# Reading a Helical Surface: A Minibinder Against a MarR-Type Domain

The surface covered here is built mostly from helices, with a short loop at one edge. Greasy side chains and prolines sit beside small polar residues and several positively charged arginines, so a binder has to satisfy both kinds of neighbor. The target is an HTH marR-type domain-containing protein from Gemmatimonas; MarR-family proteins are typically DNA-binding transcription regulators. Every structure and binding effect described below is computed, not measured in a laboratory.

Target sequence: MRASQHPAVVEFLDRFSAMMEPEGLPRPAGRMLGLFFVDGGPFTAEELSERLQISRSNVSTTVRLLESLGVVHRTRMPGERTDRFRLHDDPFVPMLQASVMRANRMRTLVRECRSALPASLKPAAQRLRPLEQFFGHAAEWLAGMAGAWPGGRRPRG

Starting binder, 74 residues: MSREERFRKEVKFLRAALRYLYKEGLNNTELFDDAEETADEMLEELAGDPNAEELIREIEDLKEEIREVRRALQ

The binder meets the target with helix 1, a loop and helix 2. On helix 1, Phe13, Leu14, Ala16, Ala17, Tyr20 and Leu21 cover the target's Pro26, Pro28, Thr61 and Leu65 and their neighbors, while Glu24 forms a salt bridge with the target's Arg102. Leu26 and Asn28 sit in the loop. On helix 2, Leu31 lies against the target's Arg64 and Leu65, and Glu30 and Asp34 pair with Arg64. This design is the first running best.

## 1. A17R and L26P

Q: Ala17, on helix 1, rests against the target's Leu65. Leu26, in the loop, covers the target's Ser68 and Leu69. What happens when A17R and L26P are made together?

A: Predicted binding is far weaker, and the running best stays. The model finds no reliable placement for this mutant, so new contacts cannot be read. One likely factor is Arg17, a large charged side chain where a small one met a greasy leucine, but the two mutations are not separated.

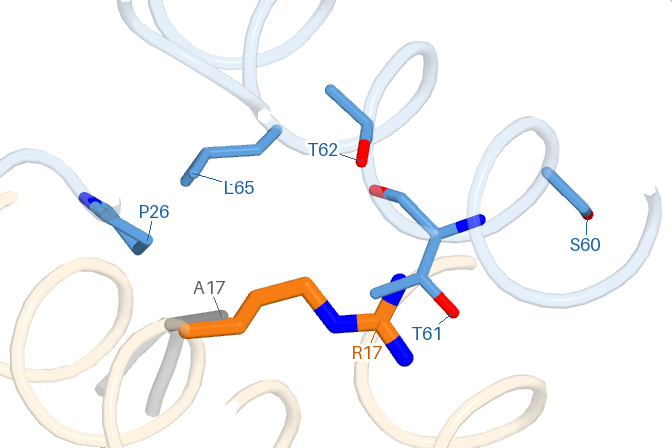
Close-up of A17R laid onto the earlier design's pose, old side chain gray, new one orange, and target residues including Leu65 and Thr61 blue. Throughout, dashed lines are the polar contacts of just the one model drawn; the description keeps to bonds found in a majority of the models.

## 2. F13L, E24D and D34E

Q: Phe13 packs against the target's Pro26, Pro28, Asn58 and Thr61. Glu24 bridges to Arg102, and Asp34 to Arg64. How does the design respond to F13L, E24D and D34E?

A: Predicted binding is weaker, so none of the three is kept. Leu13 touches the same residues, Asp24 keeps its salt bridge, and Glu34 keeps its own while adding a hydrogen bond to the target's Ser60. Glu30 no longer packs on Arg64. Losing the aromatic ring at 13 may matter, though the contacts alone do not settle it.

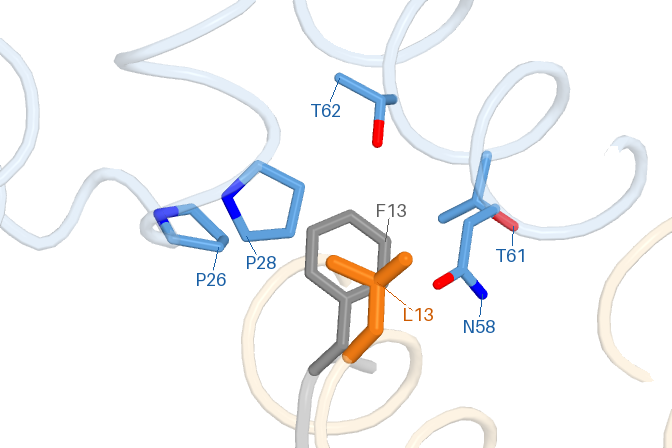
Close-up of F13L beside the target's Pro26, Pro28, Asn58, Thr61 and Thr62.

## 3. N28D

Q: In the loop, Asn28 hydrogen-bonds to the target's Ser68 and to the backbone of its Arg64. What does N28D, a swap of similar size that adds a negative charge, do?

A: The mutant's predicted binding is weaker, and Asn28 stays. Asp28 keeps the bond to Ser68 but not the one to the Arg64 backbone. That missing bond is a plausible reason.

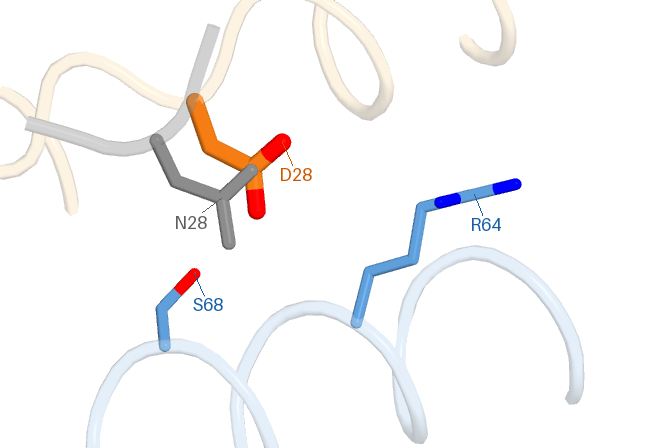
Close-up of N28D with the target's Arg64 and Ser68.

## 4. F13I, G25A and N28E

Q: Phe13 and Asn28 hold the contacts already described, while Gly25, in the loop, only grazes the target's Met101 and Arg105. Can F13I, G25A and N28E be combined?

A: Predicted binding is far weaker; the running best is unchanged. The binder's position is no longer predicted with confidence, which leaves no contacts to compare. Ile13, like Leu13 before it, is greasy but lacks an aromatic ring, a possible contributor among three untangled changes.

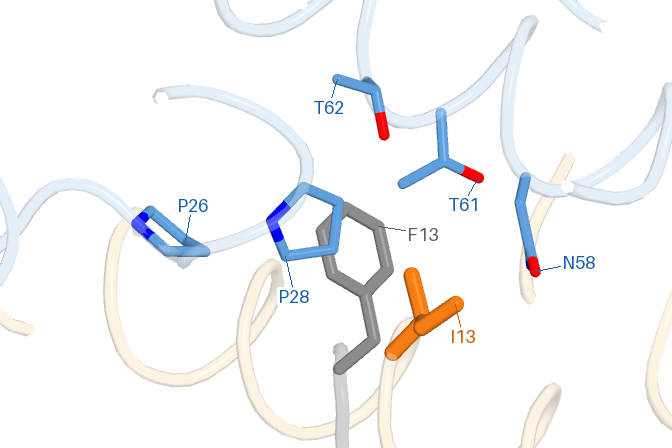
Close-up of F13I with the target's Pro26, Pro28, Asn58, Thr61 and Thr62.

## 5. L14N, Y20Q and K23D

Q: Leu14 packs on the target's Thr61, and Tyr20 on its Gly24, Leu25 and Leu69. Lys23 hydrogen-bonds to the backbone of the target's Glu23, though it sits near the like-charged Arg102. What follows from L14N, Y20Q and K23D?

A: This mutant also drops to far weaker predicted binding and is set aside. No dependable pose emerges. Two greasy contacts have been handed to polar side chains, which probably hurts, but the share of each mutation is unknown.

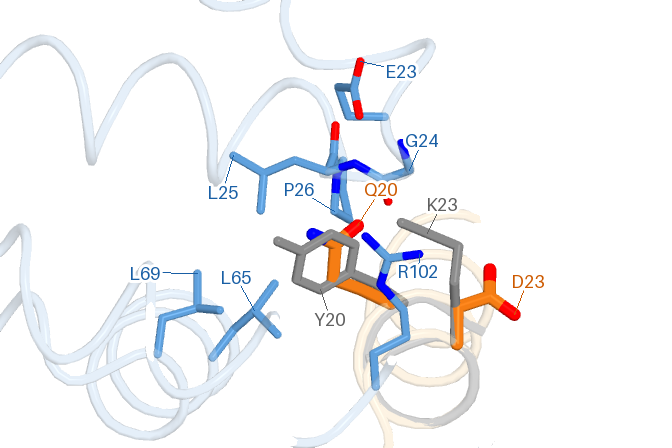
Close-up of Y20Q and K23D laid onto the earlier design's pose, with target residues including Glu23, Leu25, Leu69 and Arg102.

## 6. A16K, Y20W and G25A

Q: Ala16 sits against the target's Pro26, Tyr20 covers Gly24, Leu25 and Leu69, and Gly25 makes only slight contact. Do A16K, Y20W and G25A suit these places?

A: Far weaker predicted binding is the result, and all three are dropped. Again the model cannot place the binder reliably. A long, charged Lys16 where a small alanine met a proline is one suspect; the larger Trp20 cannot be ruled out.

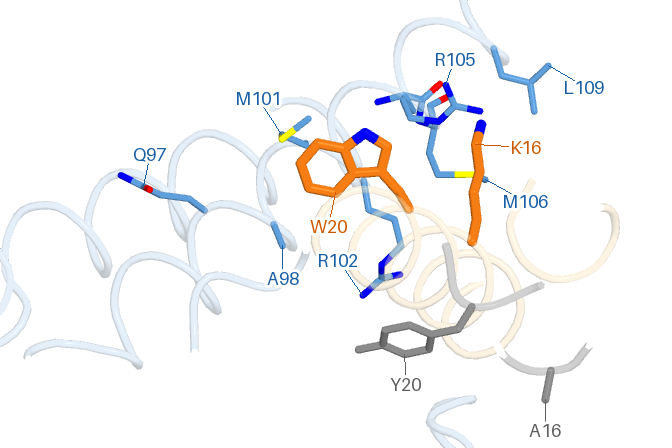
Close-up of Y20W and A16K laid onto the earlier design's pose, with target residues including Met101, Arg102 and Arg105.

## 7. A16T

Q: Ala16 returns, this time alone. What does A16T, a modest increase in size, do beside the target's Pro26?

A: Predicted binding is about the same, and the running best keeps Ala16. Thr16 still packs on Pro26. Elsewhere, Glu24 gains a salt bridge with the target's Arg105 while Glu30 loses its bridge to Arg64. Threonine is still small, which probably explains why it is tolerated.

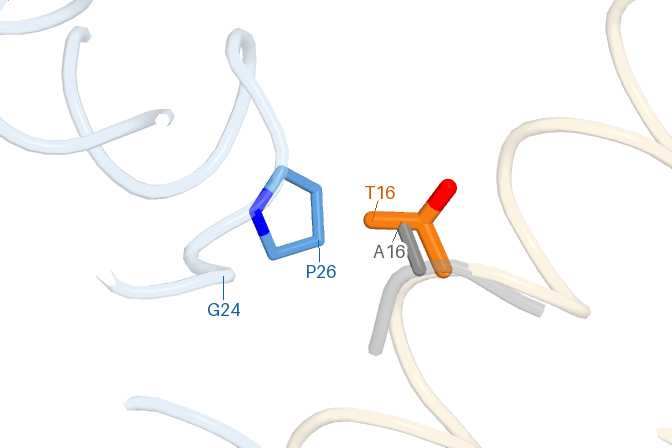
Close-up of A16T with the target's Gly24 and Pro26.

## 8. Y20H

Q: Tyr20 lies over the target's Gly24, Leu25 and Leu69. Is another ring enough, as in Y20H?

A: With this single mutation, predicted binding is far weaker, and Tyr20 stays. The predicted pose loses its confidence. Histidine is smaller and more polar than tyrosine, so it probably covers this greasy patch less well.

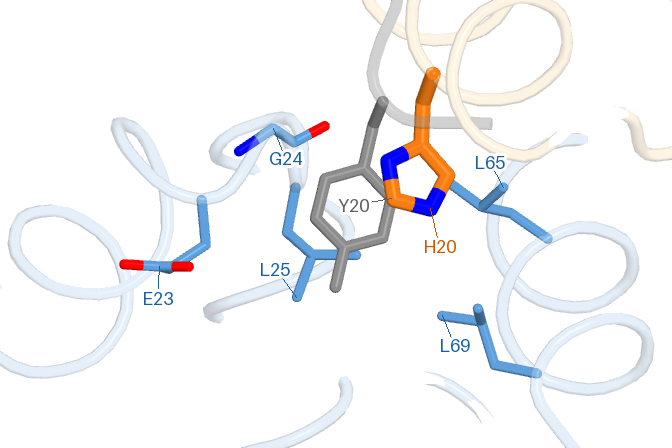
Close-up of Y20H with the target's Glu23, Gly24, Leu25, Leu65 and Leu69.

## 9. G25Q

Q: Gly25 has no side chain and just brushes the target's Met101 and Arg105. What does G25Q add?

A: Predicted binding barely moves, and Gly25 remains. Gln25 now packs on Arg105, but a neutral side chain brings no charge to pair with that arginine, which may be why the extra contact earns little.

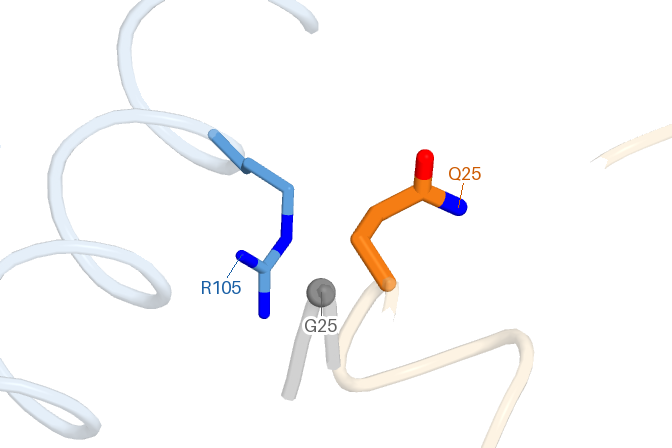
Close-up of G25Q with the target's Arg105.

## 10. F13Y

Q: Phe13 touches the target's Pro26, Pro28, Asn58 and Thr61. F13Y keeps the ring and adds a hydroxyl. Does the polar group help or hurt?

A: Predicted binding is stronger, and F13Y joins the running best. Tyr13 keeps every listed contact and gains a hydrogen bond to the target's Thr62, the likely reason for the improvement. Tyr20 also comes to pack on Pro26.

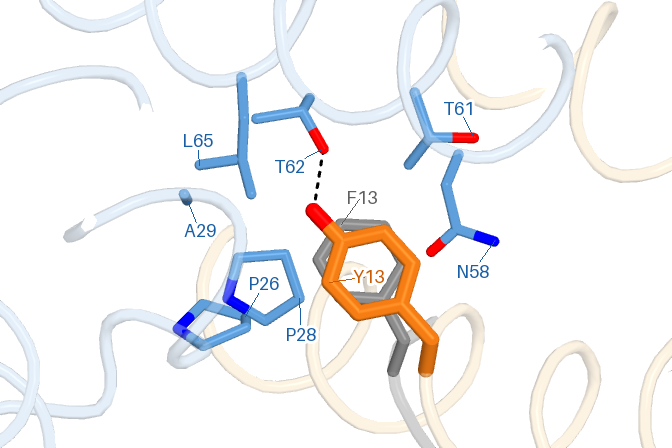
Close-up of F13Y with target residues including Pro26, Pro28, Asn58, Thr61 and Thr62.

## 11. E30D

Q: Glu30, on helix 2, packs on the target's Arg64 and bridges to it. What does E30D, the same charge on a shorter side chain, change?

A: Predicted binding is essentially level, so the running best keeps Glu30. Asp30 retains both the packing and the salt bridge, consistent with the preserved negative charge.

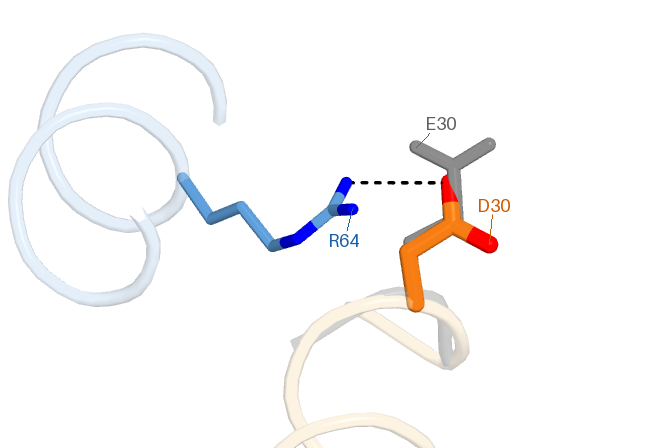
Close-up of E30D with the target's Arg64.

## 12. G25E and T38Q

Q: Gly25 grazes the target's Arg105, and Thr38, on helix 2, lightly touches its Ser57. What do G25E and T38Q do as a pair?

A: Predicted binding is far stronger, and both mutations enter the running best. Glu25 packs on Arg105; Gln38 packs on Ser57 and hydrogen-bonds to Thr61. These arrive despite the loss of Glu10's hydrogen bond to Ser57, Tyr20's packing on Pro26 and Glu30's on Arg64. Longer side chains reaching the target probably help, but the pair shares the credit.

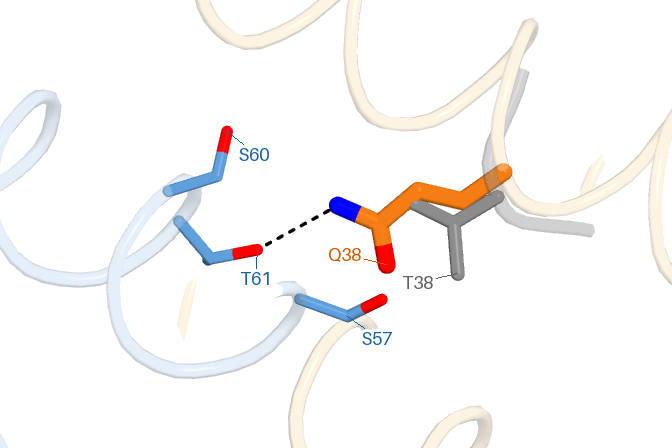
Close-up of T38Q with the target's Ser57, Ser60 and Thr61.

## 13. D34A

Q: In the running best, Asp34 packs on the target's Arg64, forms a salt bridge with it and hydrogen-bonds to Ser60. What does D34A leave behind?

A: Predicted binding is far weaker, and Asp34 stays. Ala34 makes only faint contact with Ser60, Thr61 and Arg64. Leu26 stops packing on Leu69, while Glu30 gains a salt bridge with the target's Arg74 and Glu41 a hydrogen bond to Ser57. The lost charge pairing with Arg64 is a plausible, unproven reason.

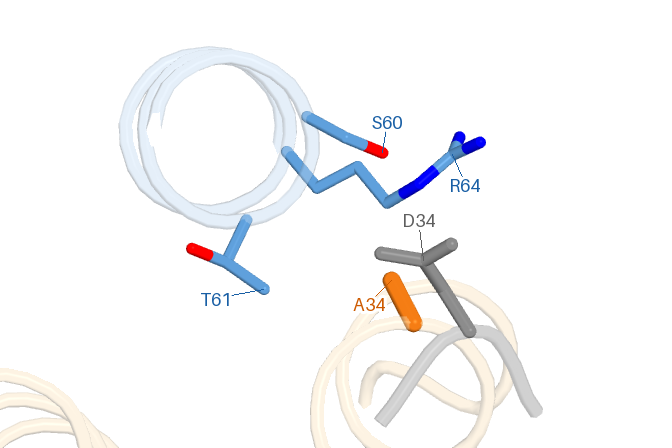
Close-up of D34A with the target's Ser60, Thr61 and Arg64.

## 14. L31V and D34A

Q: D34A appears again, now with L31V. Leu31 packs on the target's Arg64 and Leu65. Does the partner mutation alter the picture?

A: Predicted binding is about the same as the running best, which is kept. Val31 touches only Arg64. Ala34 packs on Ser60 and Thr61, and its backbone hydrogen-bonds to Thr61. Asn28 loses both hydrogen bonds but packs on Ser68, which Leu26 no longer covers; Glu30 packs on Arg64 and bridges to Arg74. These contacts do not clearly explain why the pair fares better than D34A alone.

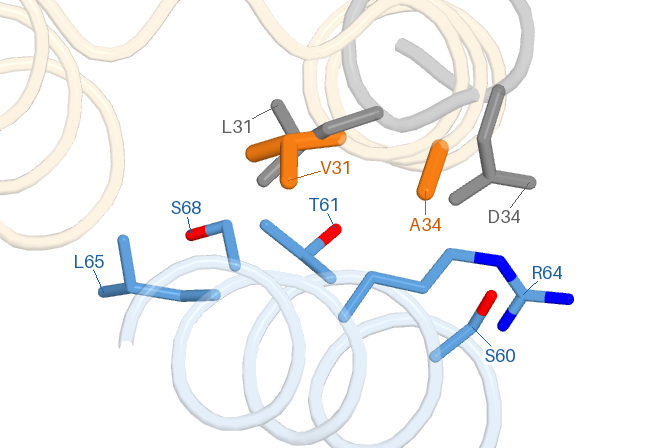
Close-up of D34A and L31V with the target's Ser60, Thr61, Arg64, Leu65 and Ser68.

## 15. N28S, E30D and N51D

Q: Asn28 hydrogen-bonds to the target's Ser68 and the Arg64 backbone. Glu30 now sits near the like-charged Glu67, and Asn51 has no steady contact. What do N28S, E30D and N51D do together?

A: Predicted binding is stronger, and all three are carried forward. Ser28 only skims Arg64 and Ser68, Asp30 packs on Arg64, and Asp51 still touches nothing steadily. Moving the acid at 30 from Glu67 toward Arg64 may outweigh the lost hydrogen bonds, but the mutations are not tested apart here.

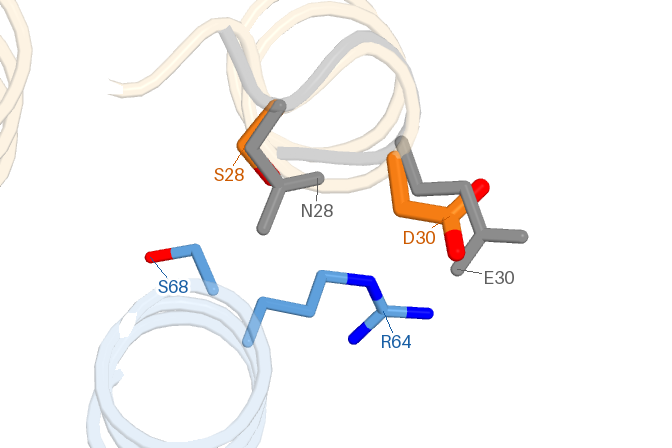
Close-up of N28S and E30D with the target's Arg64 and Ser68.

## 16. L14M, L21K and L26N

Q: Leu14 packs on the target's Thr61, Leu21 on Leu65, and Leu26 on Ser68 and Leu69. Can L14M, L21K and L26N replace them?

A: Predicted binding is far weaker, and the running best stands. The model gives no trustworthy pose. Putting charged and polar side chains at 21 and 26, against greasy leucines, is a likely problem, though no single mutation can be blamed.

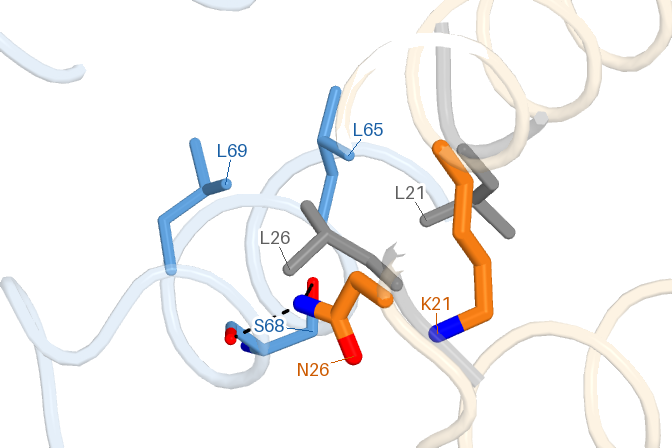
Close-up of L26N and L21K with the target's Leu65, Ser68 and Leu69.

## The design that emerges

The overall best is the mutant that added N28S, E30D and N51D to F13Y, G25E and T38Q. Its predicted binding is far stronger than the starting design's, and its interface is predicted with confidence.

Final binder: MSREERFRKEVKYLRAALRYLYKEELNSTDLFDDAEEQADEMLEELAGDPDAEELIREIEDLKEEIREVRRALQ

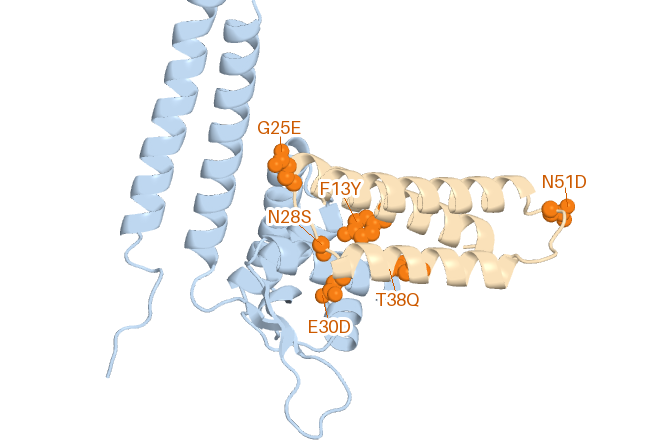
The whole final complex, target pale blue and binder pale orange, with side chains that differ from the start shown as orange spheres.

## What this target wants from a binder

The predictions favor an aromatic residue at 13, with tyrosine ahead of phenylalanine; leucine and isoleucine appear only in weakened groups. Position 20 favors tyrosine: histidine alone is far weaker, and glutamine and tryptophan fail in company. Leucines suit 14, 21 and 26, where the replacements tried come only in failing groups. Positions 16 and 17 appear to want small side chains; threonine is tolerated at 16.

Around the target's arginines, acids are favored. Glu24 pairs with Arg102 and, in the final design, Arg105. Glu25 belongs to a strongly improved pair, whereas glutamine there changes little. At 30, either acid serves. Asp34 is the safer choice, although alanine is tolerated beside L31V. Gln38 adds polar contact with Ser57 and Thr61, its credit shared with Glu25. Position 28 is less settled: aspartate alone weakens predicted binding, yet serine sits in the best design.

The changes to avoid, as far as these predictions go, are bulky charge beside Pro26 or Leu65, polar replacements over the greasy patch, and loss of the tyrosine at 20.